# A minibinder for an N-acetyltransferase from Johnsonella ignava

The starting design is a 73-residue minibinder that rests its first and third helices against the target, the [ribosomal protein bS18]-alanine N-acetyltransferase of Johnsonella ignava. All structures and binding effects here are computed, and confirming them would take experiments.

Target sequence: MWIRQMLAEDIKDIAYIEKECFKEPWSEKIIEEMYKNSYDFIEMAQESTKTIGYANIRILAPEAELMRLAVLKERRNEGTAQLLLNKILLICKCKGVSVVRLEVRRDNEPATALYKKFGFVQNGIRKDYYSHPTEDAILMEKILNN

Starting design: MKEFKELAQIYLNKYLMLPEEKQEKVRKRFRKRAGSDLSDDEIEMILYFAAELGVNTEKFLKLAKVIKEVKNE

The predicted pose of the binder on its target:
Amino acid sequence: MWIRQMLAEDIKDIAYIEKECFKEPWSEKIIEEMYKNSYDFIEMAQESTKTIGYANIRILAPEAELMRLAVLKERRNEGTAQLLLNKILLICKCKGVSVVRLEVRRDNEPATALYKKFGFVQNGIRKDYYSHPTEDAILMEKILNN
Amino acid sequence: MKEFKELAQIYLNKYLMLPEEKQEKVRKRFRKRAGSDLSDDEIEMILYFAAELGVNTEKFLKLAKVIKEVKNE
């Protein structure tokens, strides 16, 4: 298992993971725009030559937002999401972030449990935030020490 | 050449793959040996700057040694 910075050749692998993991996947064009901008930091989880997951943290210091954390369904529960989250939180600390925020579907108990394990705390709810199906979002944040 | 940066990326990944208990052991042992009161975050930043920016320091080299020891325990 290897966590590394995204390269341009990873765009198609991310697009594949998006289609496998999300009902509203990001397009290759959107992924490319995120790769090229100065405020999205994208980390790949790789085993041998296979991409098995990725994360996108958007940093506008002192704030950051976790835009995506995704692992292929057949490769979940192997600690990959934890490694990705460890790495992106380290990037946030190094870039002067004081708070990391995220939204998660209310019924996504595995993701909510993971975020709580990493010290994220629920601080709100947005009614009917998600679609397909309609569902509330739980808002969570983690305060980083400075 | 990028040889140092690749080495540092190996050690950052080794550290991140350790369970939290062993990560804490690395940080405590490093503070003791370095005679330093660096915070947990500051210790982890040493790894990040080495791996991502190629910043080669004596502190990184000492920290890499500690990571290797704890991993082998």
């Amino acid at each position: 298992m290897w966590i590394r910075q995204m390269l341009a050749e990873d765009i198609k692998d991310i697009a594949y993971i998006e289609k496998e993991c999300f009902k509203e996947p990001w397009s290759e064009k959107i992924i490319e725009e995120m790769y090229k901008n100065s405020y999205d930091f994208i980390e790949m989880a790789q085993e041998s030559t296979k991409t098995i997951g990725y994360a996108n943290i958007r940093i506008l210091a002192p704030e950051a937002e976790l835009m995506r954390l995704a692992v292929l369904k057949e490769r979940r529960n192997e600690g990959t999401a934890q490694l990705l989250l460890n790495k992106i939180l380290l990037i946030c600390k190094c870039k002067g972030v004081s708070v990391v925020r995220l939204e998660v579907r209310r019924d996504n108990e595995p993701a909510t449990a993971l975020y709580k394990k990493f010290g994220f705390v629920q601080n709100g709810i947005r009614k009917d935030y998600y679609s397909h199906p309609t569902e509330d979002a739980i808002l969570m944040e983690k305060i980083l020490n400075n | 050449m990028k040889e140092f940066k690749e080495l540092a990326q190996i050690y950052l990944n080794k550290y991140l793959m350790l369970p939290e208990e062993k990560q804490e052991k690395v940080r405590k042992r490093f503070r003791k040996r370095a005679g330093s009161d660096l915070s947990d975050d500051e210790i982890e930043m040493i790894l990040y700057f080495a791996a991502e920016l190629g910043v080669n320091t004596e502190k990184f080299l000492k920290l890499a040694k500690v990571i290797k020891e704890v991993k082998n325990e």

On binder helix 1, Gln9, Ile10 and Asn13 gather around the target's Trp2, and Asn13 hydrogen-bonds to the target backbone at Ile3. Further along, Leu12 and Leu16 lie against target Lys87, while Met17 meets target Met1 and Leu83.

On binder helix 3, Tyr48 covers a hydrophobic patch formed by the target's Leu90, Ile91 and Cys94, and Met45 contacts target Lys93 and Cys94. Salt bridges flank them, from binder Asp41 to target Lys93 and from binder Glu52 to target Lys87. Glu52 also sits near a like charge, the target's Glu43.

Each trial mutates the best design so far and is judged against it.

## The contact faces of helices 1 and 3

Trial 1 puts I10L, N13H and D41F in the binder, likely making it a poorer binder than the starting design. The variant cannot be placed reliably on the target, so its contacts are unknown. Histidine may fail to reproduce the hydrogen bond of Asn13, and phenylalanine cannot form a salt bridge with target Lys93, but the effects of the mutations cannot be separated.

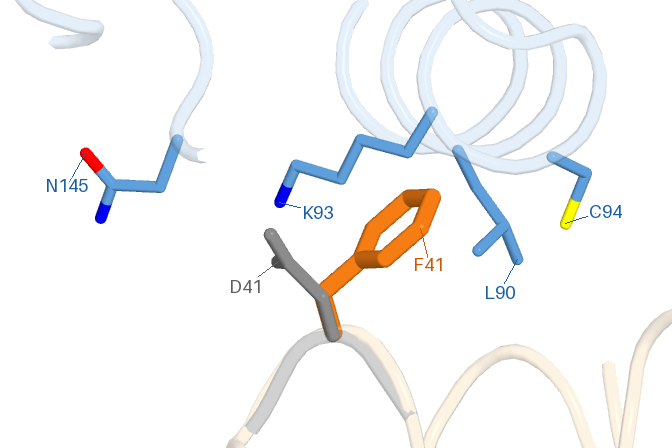
D41F, laid onto the earlier design's pose near target Leu90, Lys93 and Cys94, with the old side chain gray, the new one orange and target residues blue. Throughout, dashed lines are the polar contacts of just the one model drawn; a bond that most other predictions lack is treated as absent in the text.

In trial 2, modelling M45D with Y48L suggests poorer binding to the target. Both original residues contact target Cys94, and no dependable arrangement emerges for their replacements. Plausibly, leucine covers less of the hydrophobic patch than a tyrosine ring, while aspartate brings a charge that is costly to shield from water.

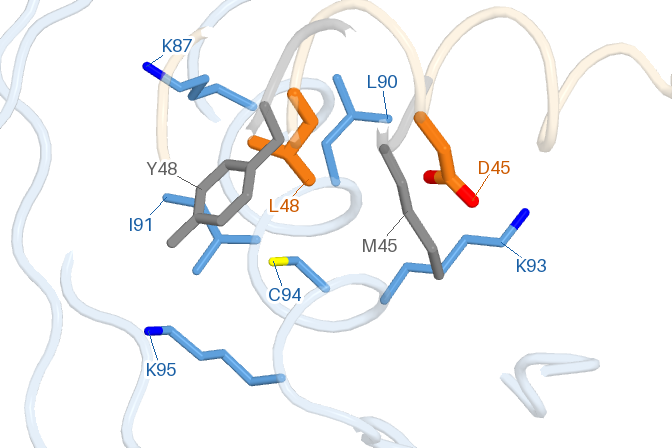
Y48L and M45D beside target Leu90, Ile91, Lys93 and Cys94.

Trial 3 combines L16F, E44Q and E52H; relative to the best design so far, predicted binding deteriorates. Glu44 only grazes target Leu90 and Lys93, whereas Leu16 and Glu52 both engage target Lys87. The new geometry is uncertain, but crowding that lysine with a ring or removing its salt-bridge partner could explain the decline.

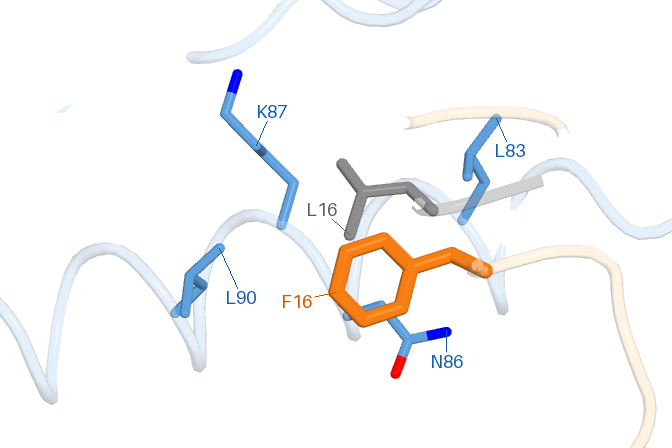
L16F among target Leu83, Asn86, Lys87 and Leu90.

The L12R variant of trial 4 is thought to leave the binder less able to bind the target. Leu12 rests against target Lys87, whose side chain offers a hydrocarbon stem beneath a positive tip. Arginine would bring another positive charge alongside, so repulsion is a reasonable inference, though there is no trustworthy structure to show it.

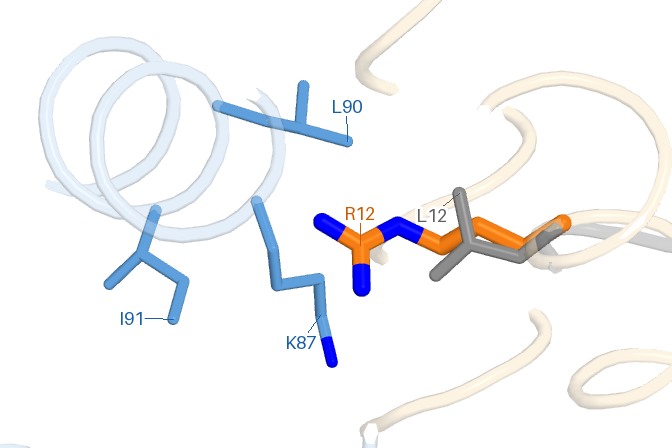
L12R, superimposed on the earlier pose, with target Lys87, Leu90 and Ile91.

If Y48Q is engineered into the binder, as in trial 5, the target is expected to find it a looser partner. Where the glutamine would sit is unclear. Because this mutation comes alone, it suggests that the broad ring of Tyr48 covers target Leu90, Ile91 and Cys94 in a way that a flexible polar amide cannot.

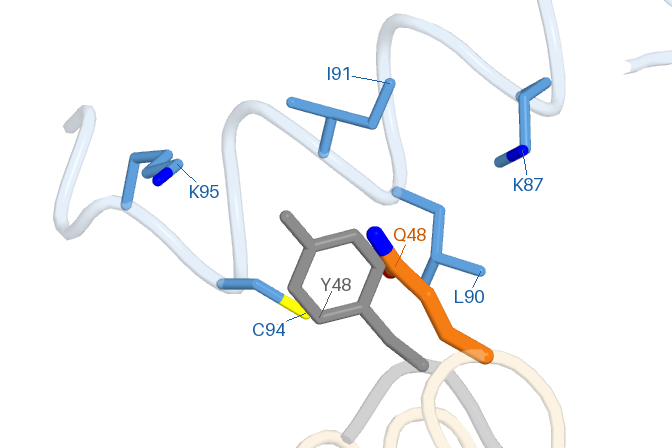
Y48Q opposite target Leu90, Ile91 and Cys94.

Trial 6 introduces I10V, L12V and N13D, likely giving a poorer binder. The prediction settles on no clear binding mode. The valines shorten the side chains that reach target Trp2 and Lys87, and aspartate lacks the amide NH₂ with which asparagine can donate a hydrogen bond to a backbone. Any of these could matter.

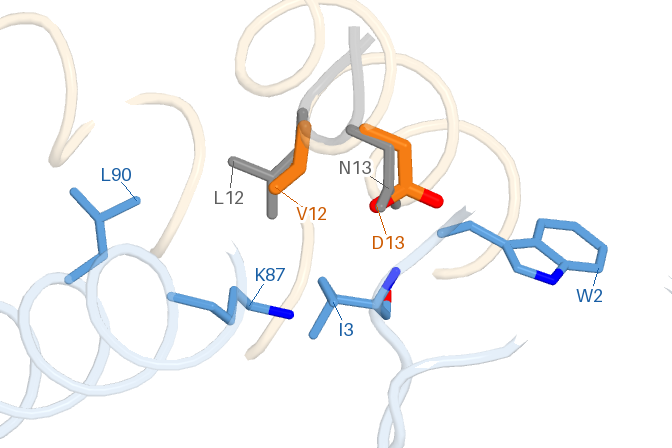
N13D and L12V with target Trp2, Ile3, Lys87 and Leu90.

## Around target Lys93, Lys87 and Trp2

In trial 7, evaluating D41T suggests better binding to the target. The salt bridge to target Lys93 disappears, and Thr41 only brushes that lysine and the target's terminal Asn145 and Asn146. Binder Met45 also loses its contact with Lys93. These losses do not explain the gain, but they warn against assuming that every salt bridge is worth keeping. D41T is carried forward.

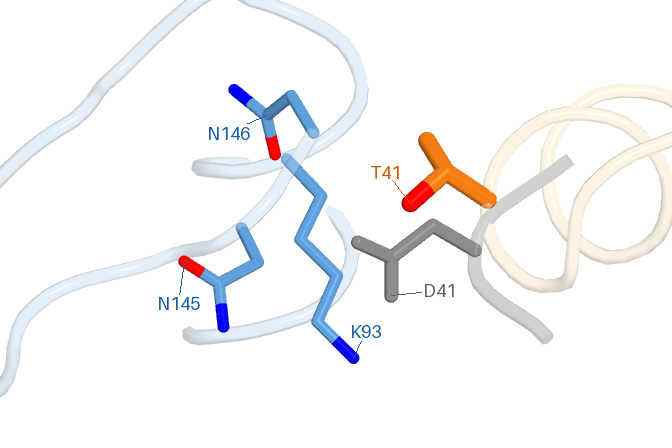
D41T near target Lys93, Asn145 and Asn146.

Trial 8 brings L12V, L16E and E44R, and computed binding deteriorates sharply. In the best design so far, Leu16 lies against target Asn86 and Lys87, with a backbone hydrogen bond to Asn86, and Glu44 now contacts target Leu90 and pairs with Lys93. The variant has no reliable placement. Arginine may repel Lys93, while replacing both leucines probably strips nonpolar cover from Lys87.

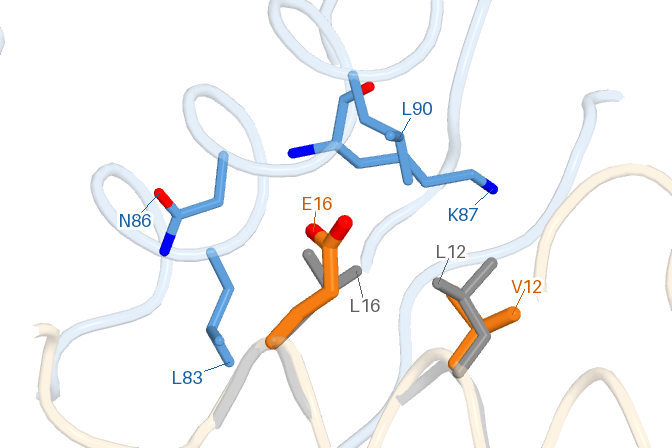
L16E and L12V, overlaid on the earlier pose, beside target Asn86, Lys87 and Leu90.

In trial 9, the variant with E6L, Q9I and F30Y is predicted to be better able to bind the target. Binder positions 6 and 30 make no steady contact with it before or after. Position 9 trades its packing against target Trp2 for a light touch on Ile3. The contacts offer no clear reason for the gain, which might arise within the binder's own fold. All three mutations are kept.

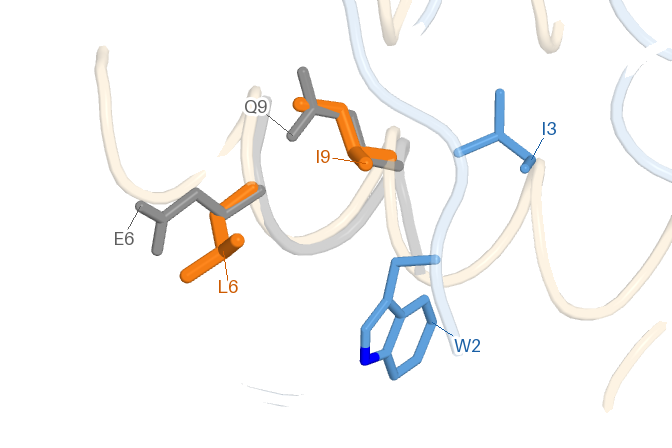
Q9I and E6L with target Trp2 and Ile3.

With T41N built into the binder in trial 10, the target is expected to find it a looser partner. Yet Asn41 engages more than threonine does, lying against target Lys93 and hydrogen-bonding both to it and to the backbone of Asn145. Meanwhile, target Leu90 gains contact with binder Tyr48 and loses it with Glu44. Aspartate and asparagine both engage Lys93 and both fare worse than threonine, so polar bonds here may not repay the cost of displacing water.

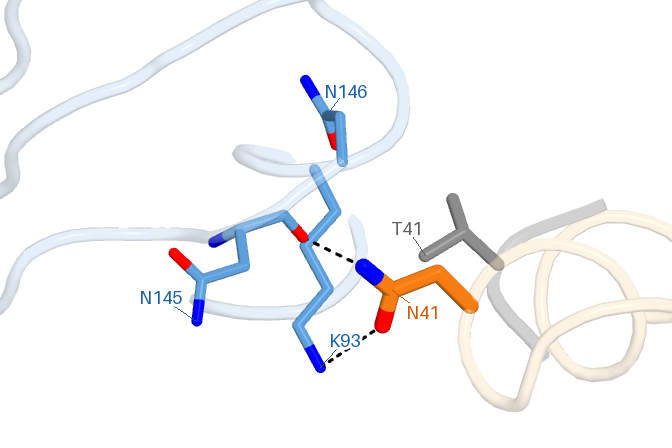
T41N beside target Lys93, Asn145 and Asn146.

## Helix 3 along target Leu90 and Cys94

Trial 11 places D37N, E44L and M45K in the binder, likely making it a better binder. Leu44 takes over the contact with target Leu90, Lys45 keeps the one with Cys94, and loop position 37 still has no steady target contact. Binder Tyr48 gains contacts with target Leu90 and Lys95, while Ile10 loses target Trp2. Leucine against leucine is an attractive explanation, though this trial does not isolate it. All three mutations are carried forward.

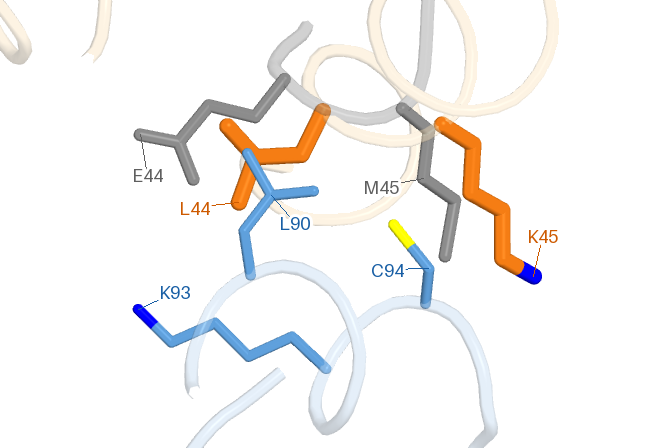
E44L and M45K facing target Leu90, Lys93 and Cys94.

In trial 12, modelling K45W suggests much poorer binding. Lys45 lies against target Cys94, as methionine did before it, but the tryptophan variant cannot be positioned with confidence. The site may accommodate a slender, flexible chain more readily than a bulky, rigid ring system.

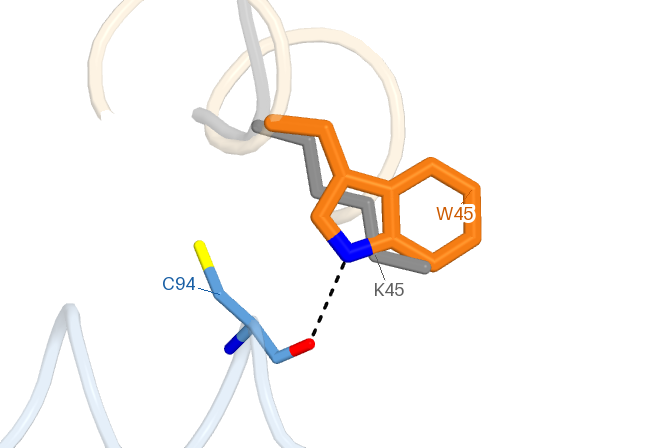
K45W next to target Cys94.

Trial 13 makes the single mutation D40E; relative to the best design so far, predicted binding deteriorates greatly. Asp40 has no steady target contact and the variant's placement is unresolved, so contacts cannot explain the result. Aspartate often stabilizes the start of a helix, and the longer glutamate may do so less well in helix 3.

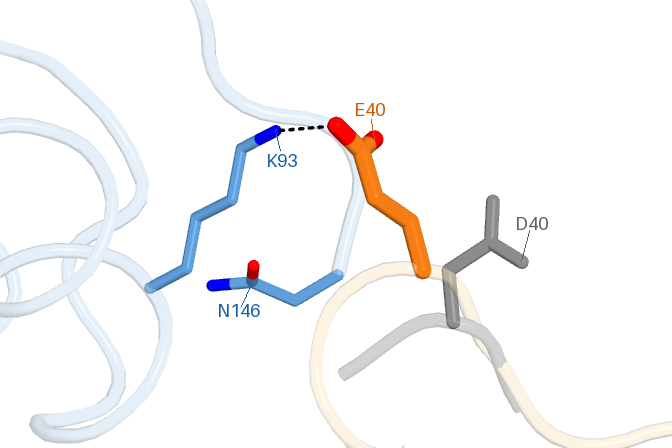
D40E with target Lys93 and Asn146.

The trial 14 variant, with L44F, Y48V and E52H, is thought to be far less able to bind the target. Beforehand, Leu44 meets target Leu90, Tyr48 spans the hydrophobic patch and Lys95, and Glu52 contacts target Gln5 while pairing with Lys87. The new contacts cannot be read reliably. Valine probably leaves much of the patch bare, and a mostly neutral histidine is unlikely to sustain the salt bridge.

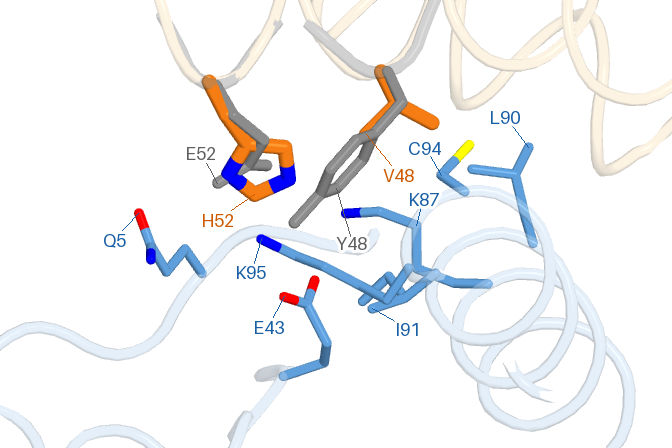
E52H and Y48V, laid onto the earlier pose, with target Gln5, Glu43, Lys87, Leu90, Ile91 and Cys94.

## The Trp2 strand and the hydrophobic patch

If I10K and F49Y are engineered into the binder, as in trial 15, the target is predicted to find it a much tighter partner. Neither old residue has a steady target contact at this stage. Lys10 now lies against target Trp2, and Tyr49 lightly touches target Cys94. Lysine can suit tryptophan by laying its hydrocarbon stem along the ring and offering its charge to the aromatic face. That may contribute, as may the new tyrosine hydroxyl. Both mutations are kept.

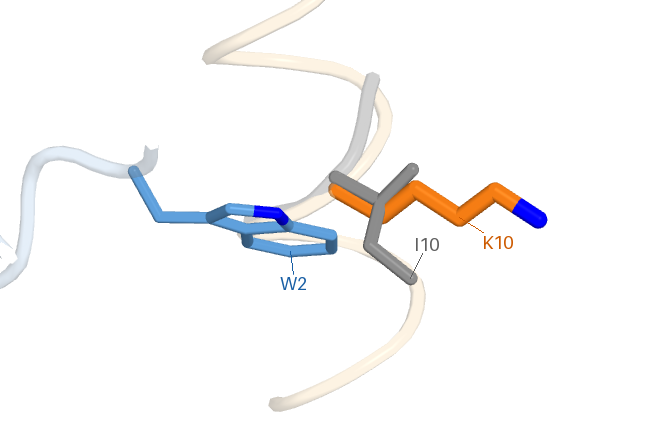
I10K beside target Trp2.

Trial 16 introduces T41W, Y48W and E52T, likely producing a far poorer binder. No credible arrangement is found for the complex. Threonine cannot replace the charge that Glu52 offers target Lys87. The tryptophans may also be too large, both at position 41, which only skims the target, and at position 48, where tyrosine already spans the patch.

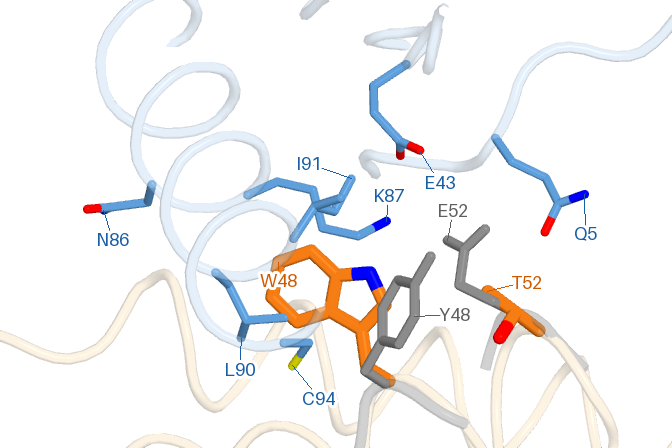
Y48W and E52T, superimposed on the earlier pose, near target Gln5, Lys87, Leu90, Ile91 and Cys94.

In trial 17, evaluating K10M, K45R and Y48E suggests much poorer binding. The old residues contact target Trp2, Cys94 and the hydrophobic patch respectively, and the positions of the new ones are uncertain. A carboxylate on that patch is a natural suspect, in line with Y48Q, although the other mutations may add to the loss.

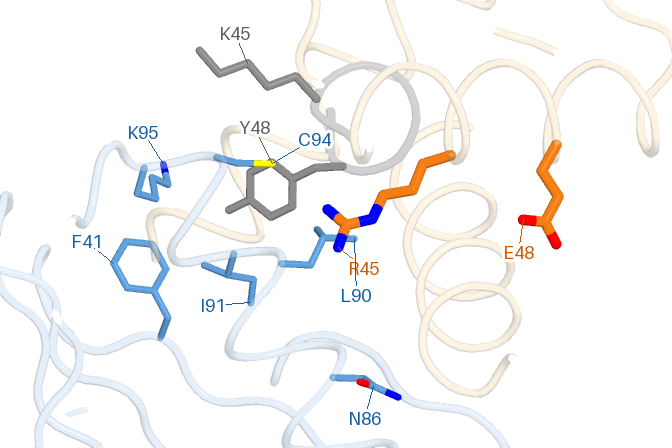
Y48E and K45R, overlaid on the earlier pose, with target Leu90, Ile91, Cys94 and Lys95.

Trial 18 combines L6I, I9N and N13F, and modelled binding falls steeply. In the best design so far, Ile9 and Asn13 both rest against target Trp2, while Leu6 has no steady target contact. The variant yields no dependable structure of the complex. Asparagine makes position 9 more polar, and a phenylalanine side chain cannot hydrogen-bond to target Ile3, so either change could loosen the hold on this strand.

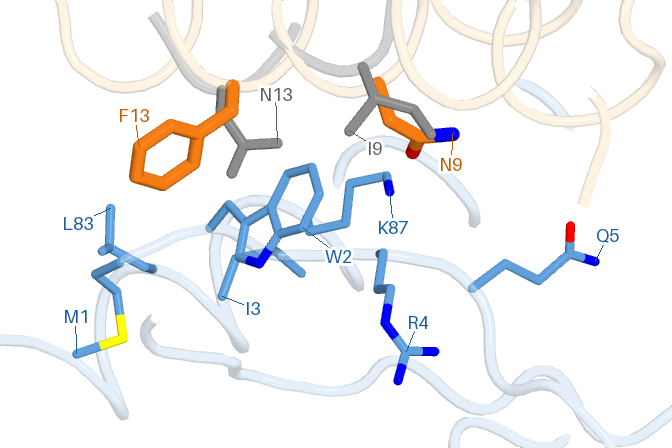
N13F and I9N near target Met1, Trp2, Ile3 and Gln5.

## The whole interface

The best design overall comes from trial 15 and carries E6L, Q9I, I10K, F30Y, D37N, D41T, E44L, M45K and F49Y. It is predicted to bind far better than the starting design, and its interface is modelled with confidence.

Final design: MKEFKLLAIKYLNKYLMLPEEKQEKVRKRYRKRAGSNLSDTEILKILYYAAELGVNTEKFLKLAKVIKEVKNE

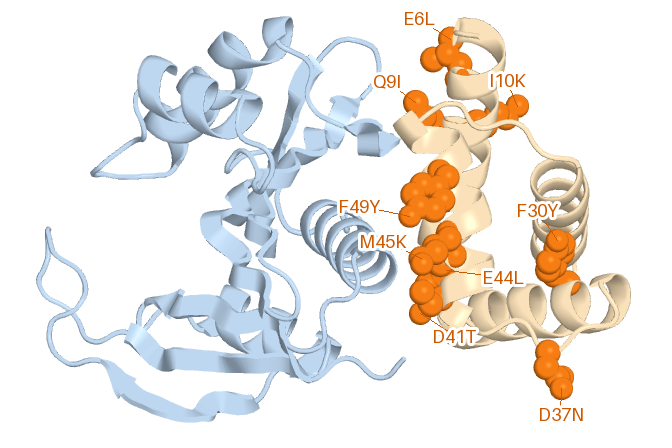
The final complex, with the target pale blue, the binder pale orange and side chains that differ from the start as orange spheres.

On binder helix 1, the predictions favor surrounding target Trp2 with nonpolar Ile9, long-chained Lys10 and Asn13, whose amide bonds to the backbone of target Ile3. Nonpolar Leu12 and Leu16 cover target Lys87, and Met17 meets target Leu83. Arginine is disfavored at position 12, whereas the other mutations on this helix were tried only in combination.

On helix 3, they favor Tyr48 across target Leu90, Ile91, Cys94 and Lys95, since every variant replacing it fares worse. Around it, the preferred design has a leucine at 44 against target Leu90, a slender chain at 45 against Cys94, and an acidic Glu52 paired with Lys87. At the edge, the predictions prefer a lightly touching Thr41 to aspartate or asparagine, despite their polar bonds. They argue against a flexible polar side chain at 48, a bulky ring at 45, and even the small step from aspartate to glutamate at 40.